# Nanobody design against a Romboutsia recombinase

The target is a resolvase/invertase-type recombinase catalytic domain-containing protein from Romboutsia.

Target sequence: MSHPIDNYINYKNENVAIYTKKEFENQNIYEHMVGKVSWMHIELEDFGVNIIEFIDSHEEGSYKEINRLIKSVNQGEIQAVLVWDFNEIPLELRISLVEECSKRNVYIDGFLTSLEIKDNN

Starting nanobody, numbered sequentially along the chain: QVQLVESGGGSVQAGGSLRLSCVASGDTSDFVLLGWFRQAPGKEREGVAALTVSIGETYYADSVKGRFTVSLDNAKNTVYLQMNSLKPEDTALYYCAAISRSSRYRLERMKWNYWGQGTQVTVSA

Backbone model:
Amino acid sequence: MSHPIDNYINYKNENVAIYTKKEFENQNIYEHMVGKVSWMHIELEDFGVNIIEFIDSHEEGSYKEINRLIKSVNQGEIQAVLVWDFNEIPLELRISLVEECSKRNVYIDGFLTSLEIKDNN
Amino acid sequence: QVQLVESGGGSVQAGGSLRLSCVASGDTSDFVLLGWFRQAPGKEREGVAALTVSIGETYYADSVKGRFTVSLDNAKNTVYLQMNSLKPEDTALYYCAAISRSSRYRLERMKWNYWGQGTQVTVSA
């Protein structure tokens, strides 16, 4: 595979979680047409995965969906995770998500960024 | 070499319709999105409509929803923009564009990396 996103082909018919924070109403990643959630669907659509969305609001302090994701990983409901940008996730929650994925053998990668804590393994 | 060539532009009165065509040639096997952009004089270029090549899901700017329809004819390698109920503010140079999945870098996978030269649409009051 030539790009990390191609690893998600291994999860055909399995539950793949996508995570991001909502963009602001006038935010336009693709010149006013396609947002972050839609783009993650575009990247995964050819792989035949079962997409489960975990989308937090852009309101500061709102982390309901990332916590729900961590719980779902803990419960064995999720086989792989794609986050839009690890920098959207506060460090403590990012570490918790990554550790839970490692414990459960759940593949995790970011679309815009890789894990920033590789030296902390 | 990939080329995108638009046609179908012209002048029309408000309330009229036009259909733009964009013929893609060359190696199009890695295309993920095909879309239409427009740029009016003195304004920034803006996205108008797009569709996914694999399943045909469509996306529209709010300003054109319900009036414009994007579609793809895979047999002809041609993407269309049907523009109905045209308004003077739709006056612009319209570009066909594509995103290729061949990019190796995370940010570049979202880059519109193929562009046509544009076709003019003019809507008079």

All structures and binding effects described here come from computation rather than experiment.

## Round 1

With S54R/Y105L/R106A, predicted binding is stronger, and all three replacements carry forward. In CDR2, Ser54 hydrogen-bonded to target Glu45 and Asp46; arginine reaches the Glu45 backbone and forms a salt bridge with Asp46, suiting this acidic patch. In CDR3, position 105 only grazes target His3 either way. Ala106 gives up arginine's salt bridge to target Asp109 but still touches His3, Phe111 and Leu112. No single replacement can take the credit.

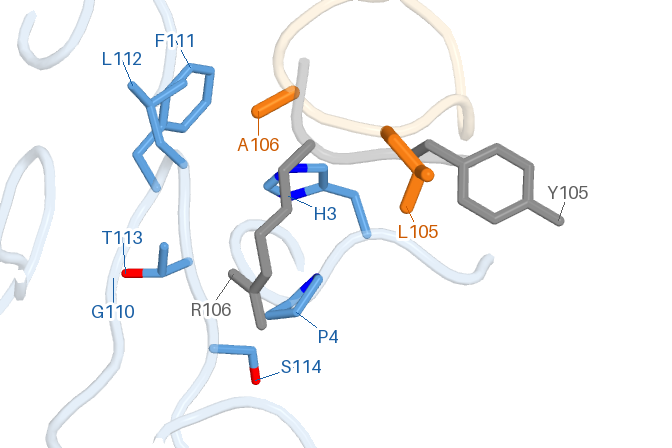
R106A and Y105L near target His3, Phe111 and Leu112, with old side chains gray, new ones orange and target residues blue. Dashes in these pictures mark polar contacts in a single prediction; some don't hold up in repeat predictions, and the text doesn't count them.

## Round 2

A106R ranks worse, so alanine stays. The restored arginine hydrogen-bonds to the backbone of target Gly110 and lies against Leu112 and Thr113, but loses alanine's contacts with His3 and Phe111. It does not recover the Asp109 salt bridge, which may leave its charge poorly compensated.

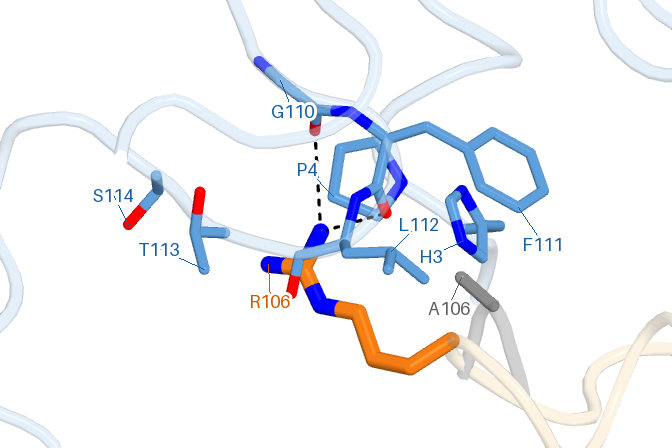
A106R beside target Gly110, Phe111, Leu112 and Thr113.

## Round 3

M110F scores far below the running best. Met110 of CDR3 nestles among target Trp39, Trp84 and Phe111, whereas the variant cannot be placed reliably. A flexible methionine probably fits between these aromatics in a way that a rigid ring cannot.

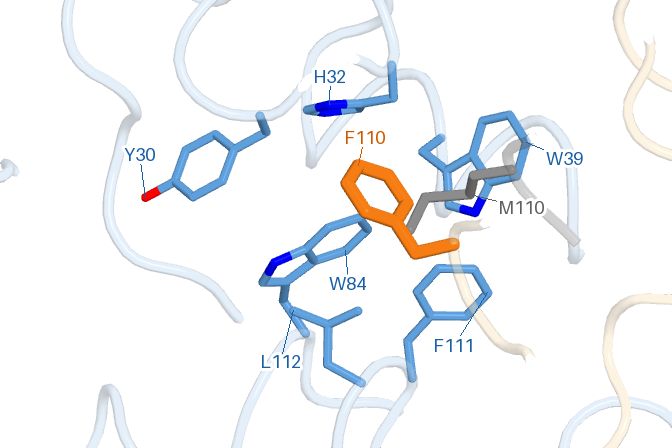
M110F among target Trp39, Trp84 and Phe111.

## Round 4

L33V comes out ahead in the prediction and becomes the running best. Leu33 of CDR1 touched target Val34; valine keeps that contact and adds Trp39, although binder Trp112 loses its contact with target Met33. The shorter side chain may let this hydrophobic patch seat more snugly.

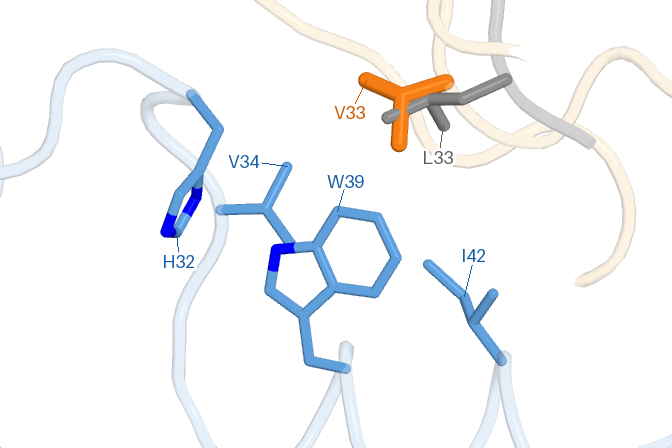
L33V next to target Val34 and Trp39.

## Round 5

W112Y makes the nanobody far less likely to bind, by the model, and is dropped. Trp112 of CDR3 rests against target His32 and hydrogen-bonds to the Glu31 backbone. The smaller ring may fail to hold that loop in this design, but the variant has no dependable binding mode to inspect.

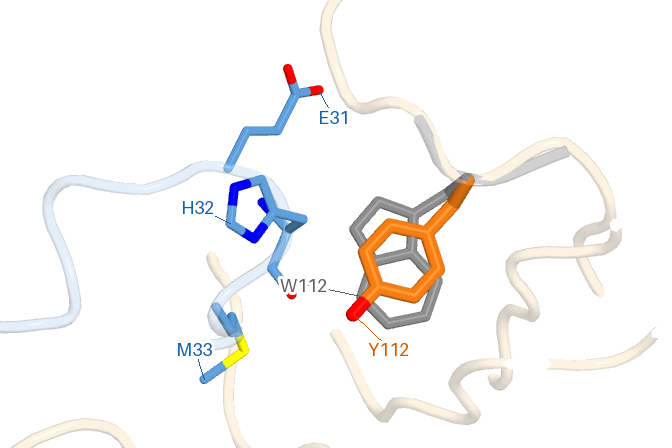
W112Y laid onto the earlier pose, by target Glu31, His32 and Met33.

## Round 6

R101N/L105G/R109H, all in CDR3, ranks far worse and yields no convincing complex. Arg101 forms salt bridges with target Glu45 and Asp46 and a hydrogen bond to the Ile42 backbone, while Arg109 pairs with target Glu43 and touches His3. Leu105 makes no lasting contact. Losing two positive charges opposite an acidic surface is the likely problem, though glycine could also loosen the loop.

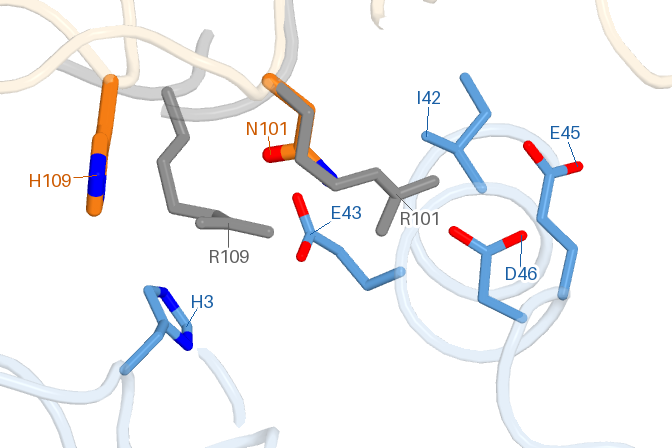
R109H and R101N laid onto the earlier pose, facing target Glu43, Glu45 and Asp46.

## Round 7

Predicted binding is far weaker with A50Y/Y59L/I99V, and the model finds no trustworthy placement. In CDR2, Ala50 touches target Met33, and Tyr59 runs along Met33 to Gly35, hydrogen-bonding to the Gly35 backbone and Ser38. Ile99 of CDR3 meets target Trp39. Added bulk, a lost hydroxyl and a shortened hydrophobic side chain could each contribute.

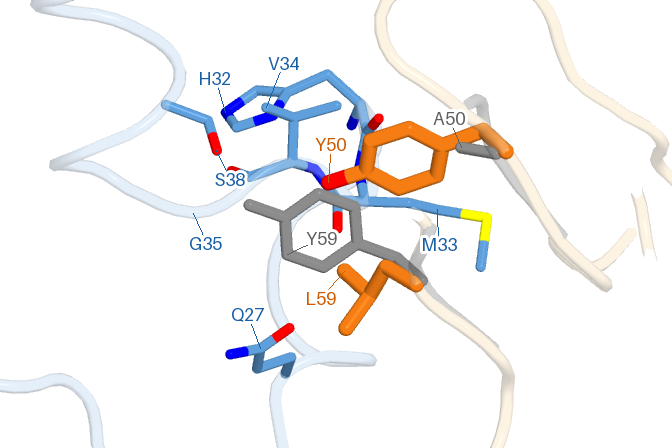
Y59L and A50Y laid onto the earlier pose, near target Met33, Val34, Gly35 and Ser38.

## Round 8

R109A falls far behind in the prediction, with no credible pose. Alanine can neither form the salt bridge to target Glu43 nor reach along His3. Removing this arginine is enough to undo the modelled complex, which suggests that its replacement also mattered in round 6.

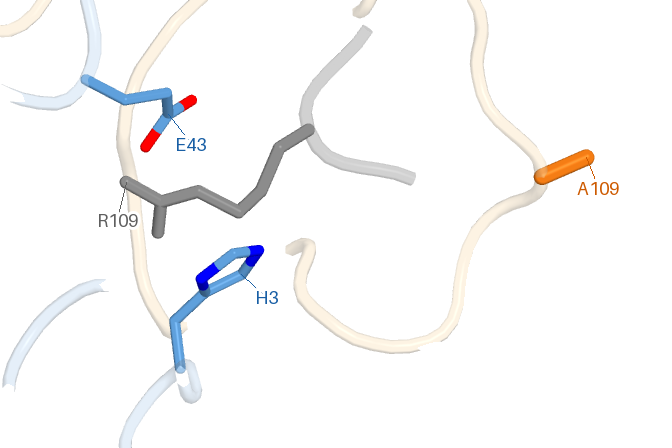
R109A laid onto the earlier pose, opposite target His3 and Glu43.

## Round 9

E57T/A106R scores above the running best and takes its place. Glu57 of CDR2 hydrogen-bonded to target Ser38; threonine only brushes it, but removes a negative charge near an acidic surface. Where Ala106 skimmed target His3, arginine now contacts Pro4 and Phe111, hydrogen-bonds to the Gly110 and Phe111 backbones, and regains the Asp109 salt bridge missing in round 2. Binder Arg101 also picks up target Ile5 and Ile42. Arginine's value at 106 seems to depend on context, though its share cannot be separated from that of Thr57.

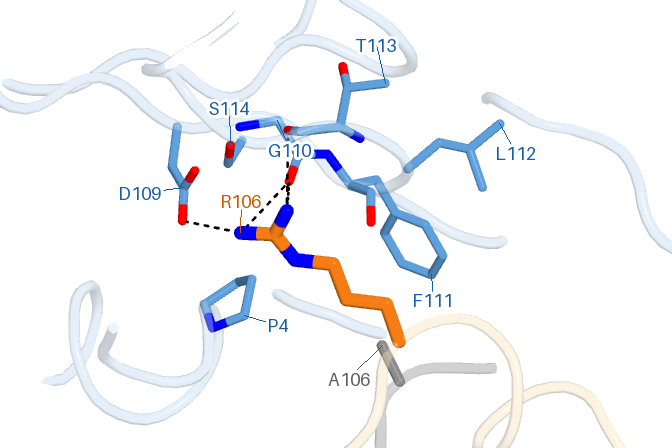
A106R against target Pro4, Asp109, Gly110 and Phe111.

## Round 10

A50Y alone ranks far worse, leaving the nanobody without a reliable placement. Ala50 sits directly against target Met33, probably with no room for a tyrosine ring. This replacement could by itself account for round 7, so the other two made there remain unresolved.

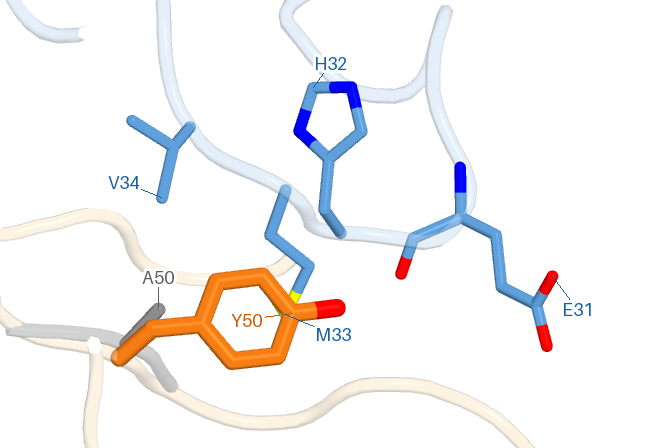
A50Y laid onto the earlier pose, beside target His32, Met33 and Val34.

## Round 11

V33L/Y59F/R109Y is far less likely to bind, by the model. The pose shifts, and Leu33 keeps target Trp39 but loses Val34. Phe59, lacking a hydroxyl, forfeits the hydrogen bonds to target Gly35 and Ser38. Tyr109 hydrogen-bonds to target Glu43 and touches Phe111, but cannot reproduce the salt bridge; binder Arg101 pairs with Glu43 instead. Any of these losses may contribute, and none of the replacements is kept.

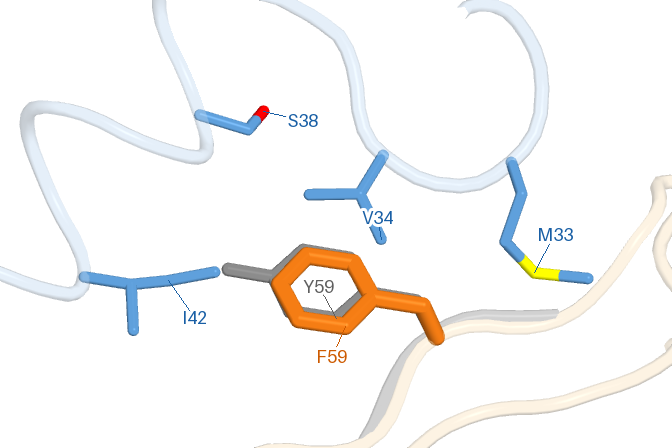
Y59F near target Val34, Ser38 and Ile42, with the old binder laid onto the new pose.

## Round 12

R101V/S103A, in CDR3, weakens predicted binding. Arg101 laid its long side chain against target Ile5 and Ile42 while pairing with Glu45 and Asp46. The nanobody now docks differently, with Val101 only skimming target Leu112. Position 103 loses just a faint contact with target His3, so the missing arginine is the likelier cause.

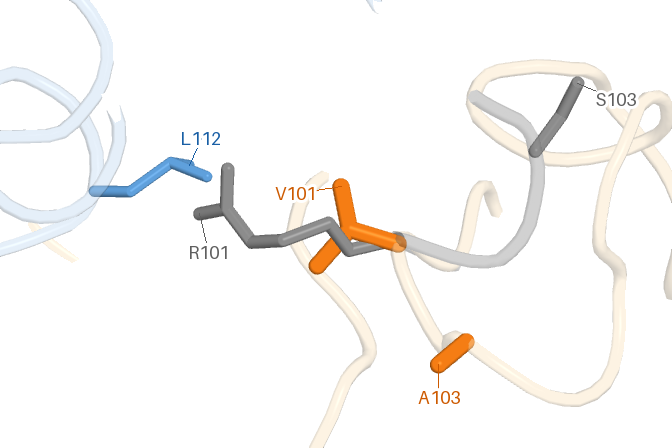
R101V and S103A with target Leu112, the old binder laid onto the new pose.

## Round 13

S103N scores about level with the running best and is not adopted. Asparagine loses serine's marginal contact with target His3, while binder Arg109 gains one with target Phe111. Position 103 appears to contribute little.

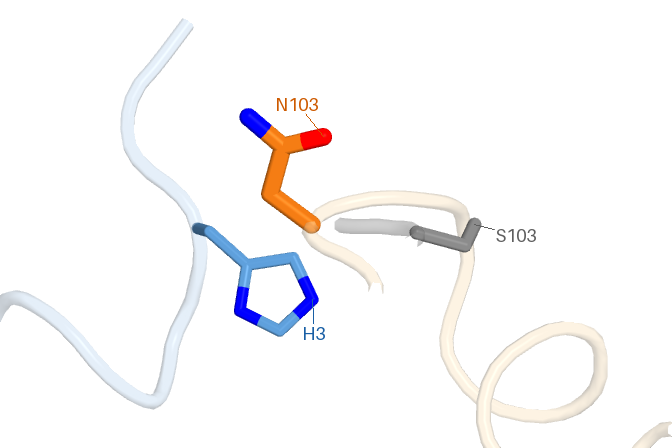
S103N near target His3.

## Round 14

D30N/T52V/W112Y leaves predicted binding essentially unchanged, so the running best stands. Position 30 in CDR1 stays clear of the target. In CDR2, Val52 settles against target Val34 and Ile42, which threonine only grazed. Tyr112 still leans on target His32 and hydrogen-bonds to its backbone instead of that of Glu31. Binder Arg106 gains a salt bridge with target Glu43, while Ala50 loses target Met33. Unlike in round 5, tyrosine is tolerated at 112, and the contacts do not establish why.

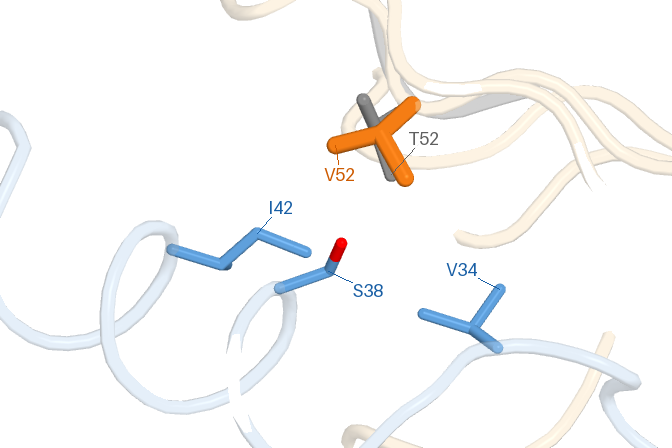
T52V among target Val34, Ser38 and Ile42.

## Round 15

On its own, T52V comes out behind in the prediction. Valine again improves on threonine's light contact with target Val34 and Ile42, but binder Arg101 loses target Ile5 and Ile42, including the backbone hydrogen bond. The local gain seems to come at Arg101's expense, and the companion replacements in round 14 may have offset that cost.

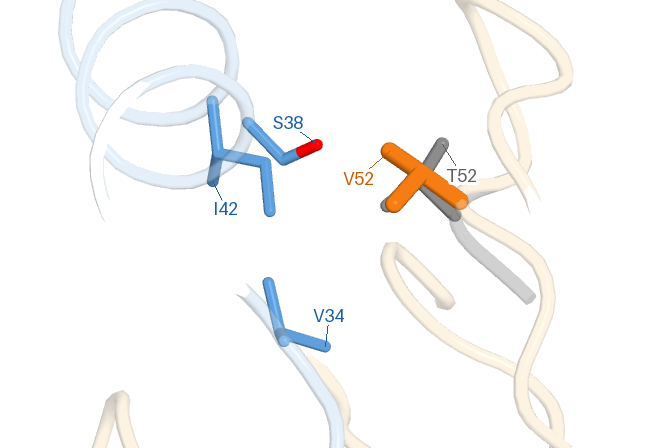
T52V beside target Val34, Ser38 and Ile42.

## Round 16

R54S/T57I scores far below the running best and is discarded. Ser54 loses the salt bridge to target Asp46 and the hydrogen bond to the Glu45 backbone, retaining only a glancing contact with Glu45. Ile57, like threonine, hardly reaches target Ser38, and binder Arg101 loses target Ile5. The contacts point mainly to position 54, although neither replacement is tested alone.

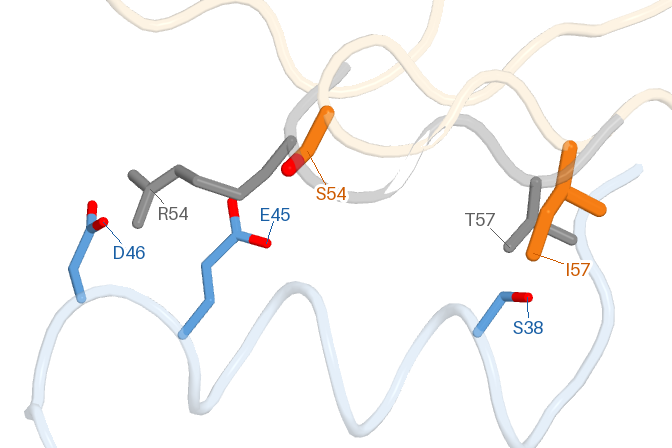
R54S and T57I near target Ser38, Glu45 and Asp46.

## The best design and what the target favors

The design from round 9 is the overall best. It carries L33V/S54R/E57T/Y105L, with Arg106 restored, and ranks far better than the start, with moderate confidence in its predicted interface.

Final sequence: QVQLVESGGGSVQAGGSLRLSCVASGDTSDFVVLGWFRQAPGKEREGVAALTVRIGTTYYADSVKGRFTVSLDNAKNTVYLQMNSLKPEDTALYYCAAISRSSRLRLERMKWNYWGQGTQVTVSA

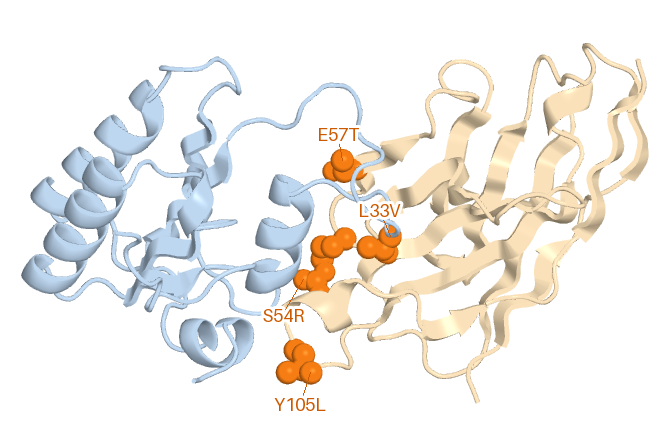
The whole final complex, target pale blue and binder pale orange, with side chains that differ from the start as orange spheres.

The predictions favor long, positive side chains facing the target's acidic residues: binder Arg109 at Glu43, and Arg54 and Arg101 at Glu45 and Asp46. Arg106 appears useful when it reaches target Asp109 and the neighboring backbone. Of these arginines, Arg109 has the clearest support from a single replacement.

The target's hydrophobic surface favors a close fit over bulk: binder Val33 against Val34 and Trp39, a small Ala50 against Met33, and a flexible Met110 beside Trp39 and Phe111. Binder Tyr59 supplies a ring and hydroxyl for target Gly35 and Ser38, and Ile99 contacts Trp39, though neither is tested alone. Tryptophan is the safer choice at binder position 112, opposite target Glu31 and His32, while positions 30 and 103 seem peripheral.

The predictions argue against stripping out the interface arginines, putting aromatic rings at binder positions 50 or 110, and adding hydrophobic contact at 52 that disturbs Arg101.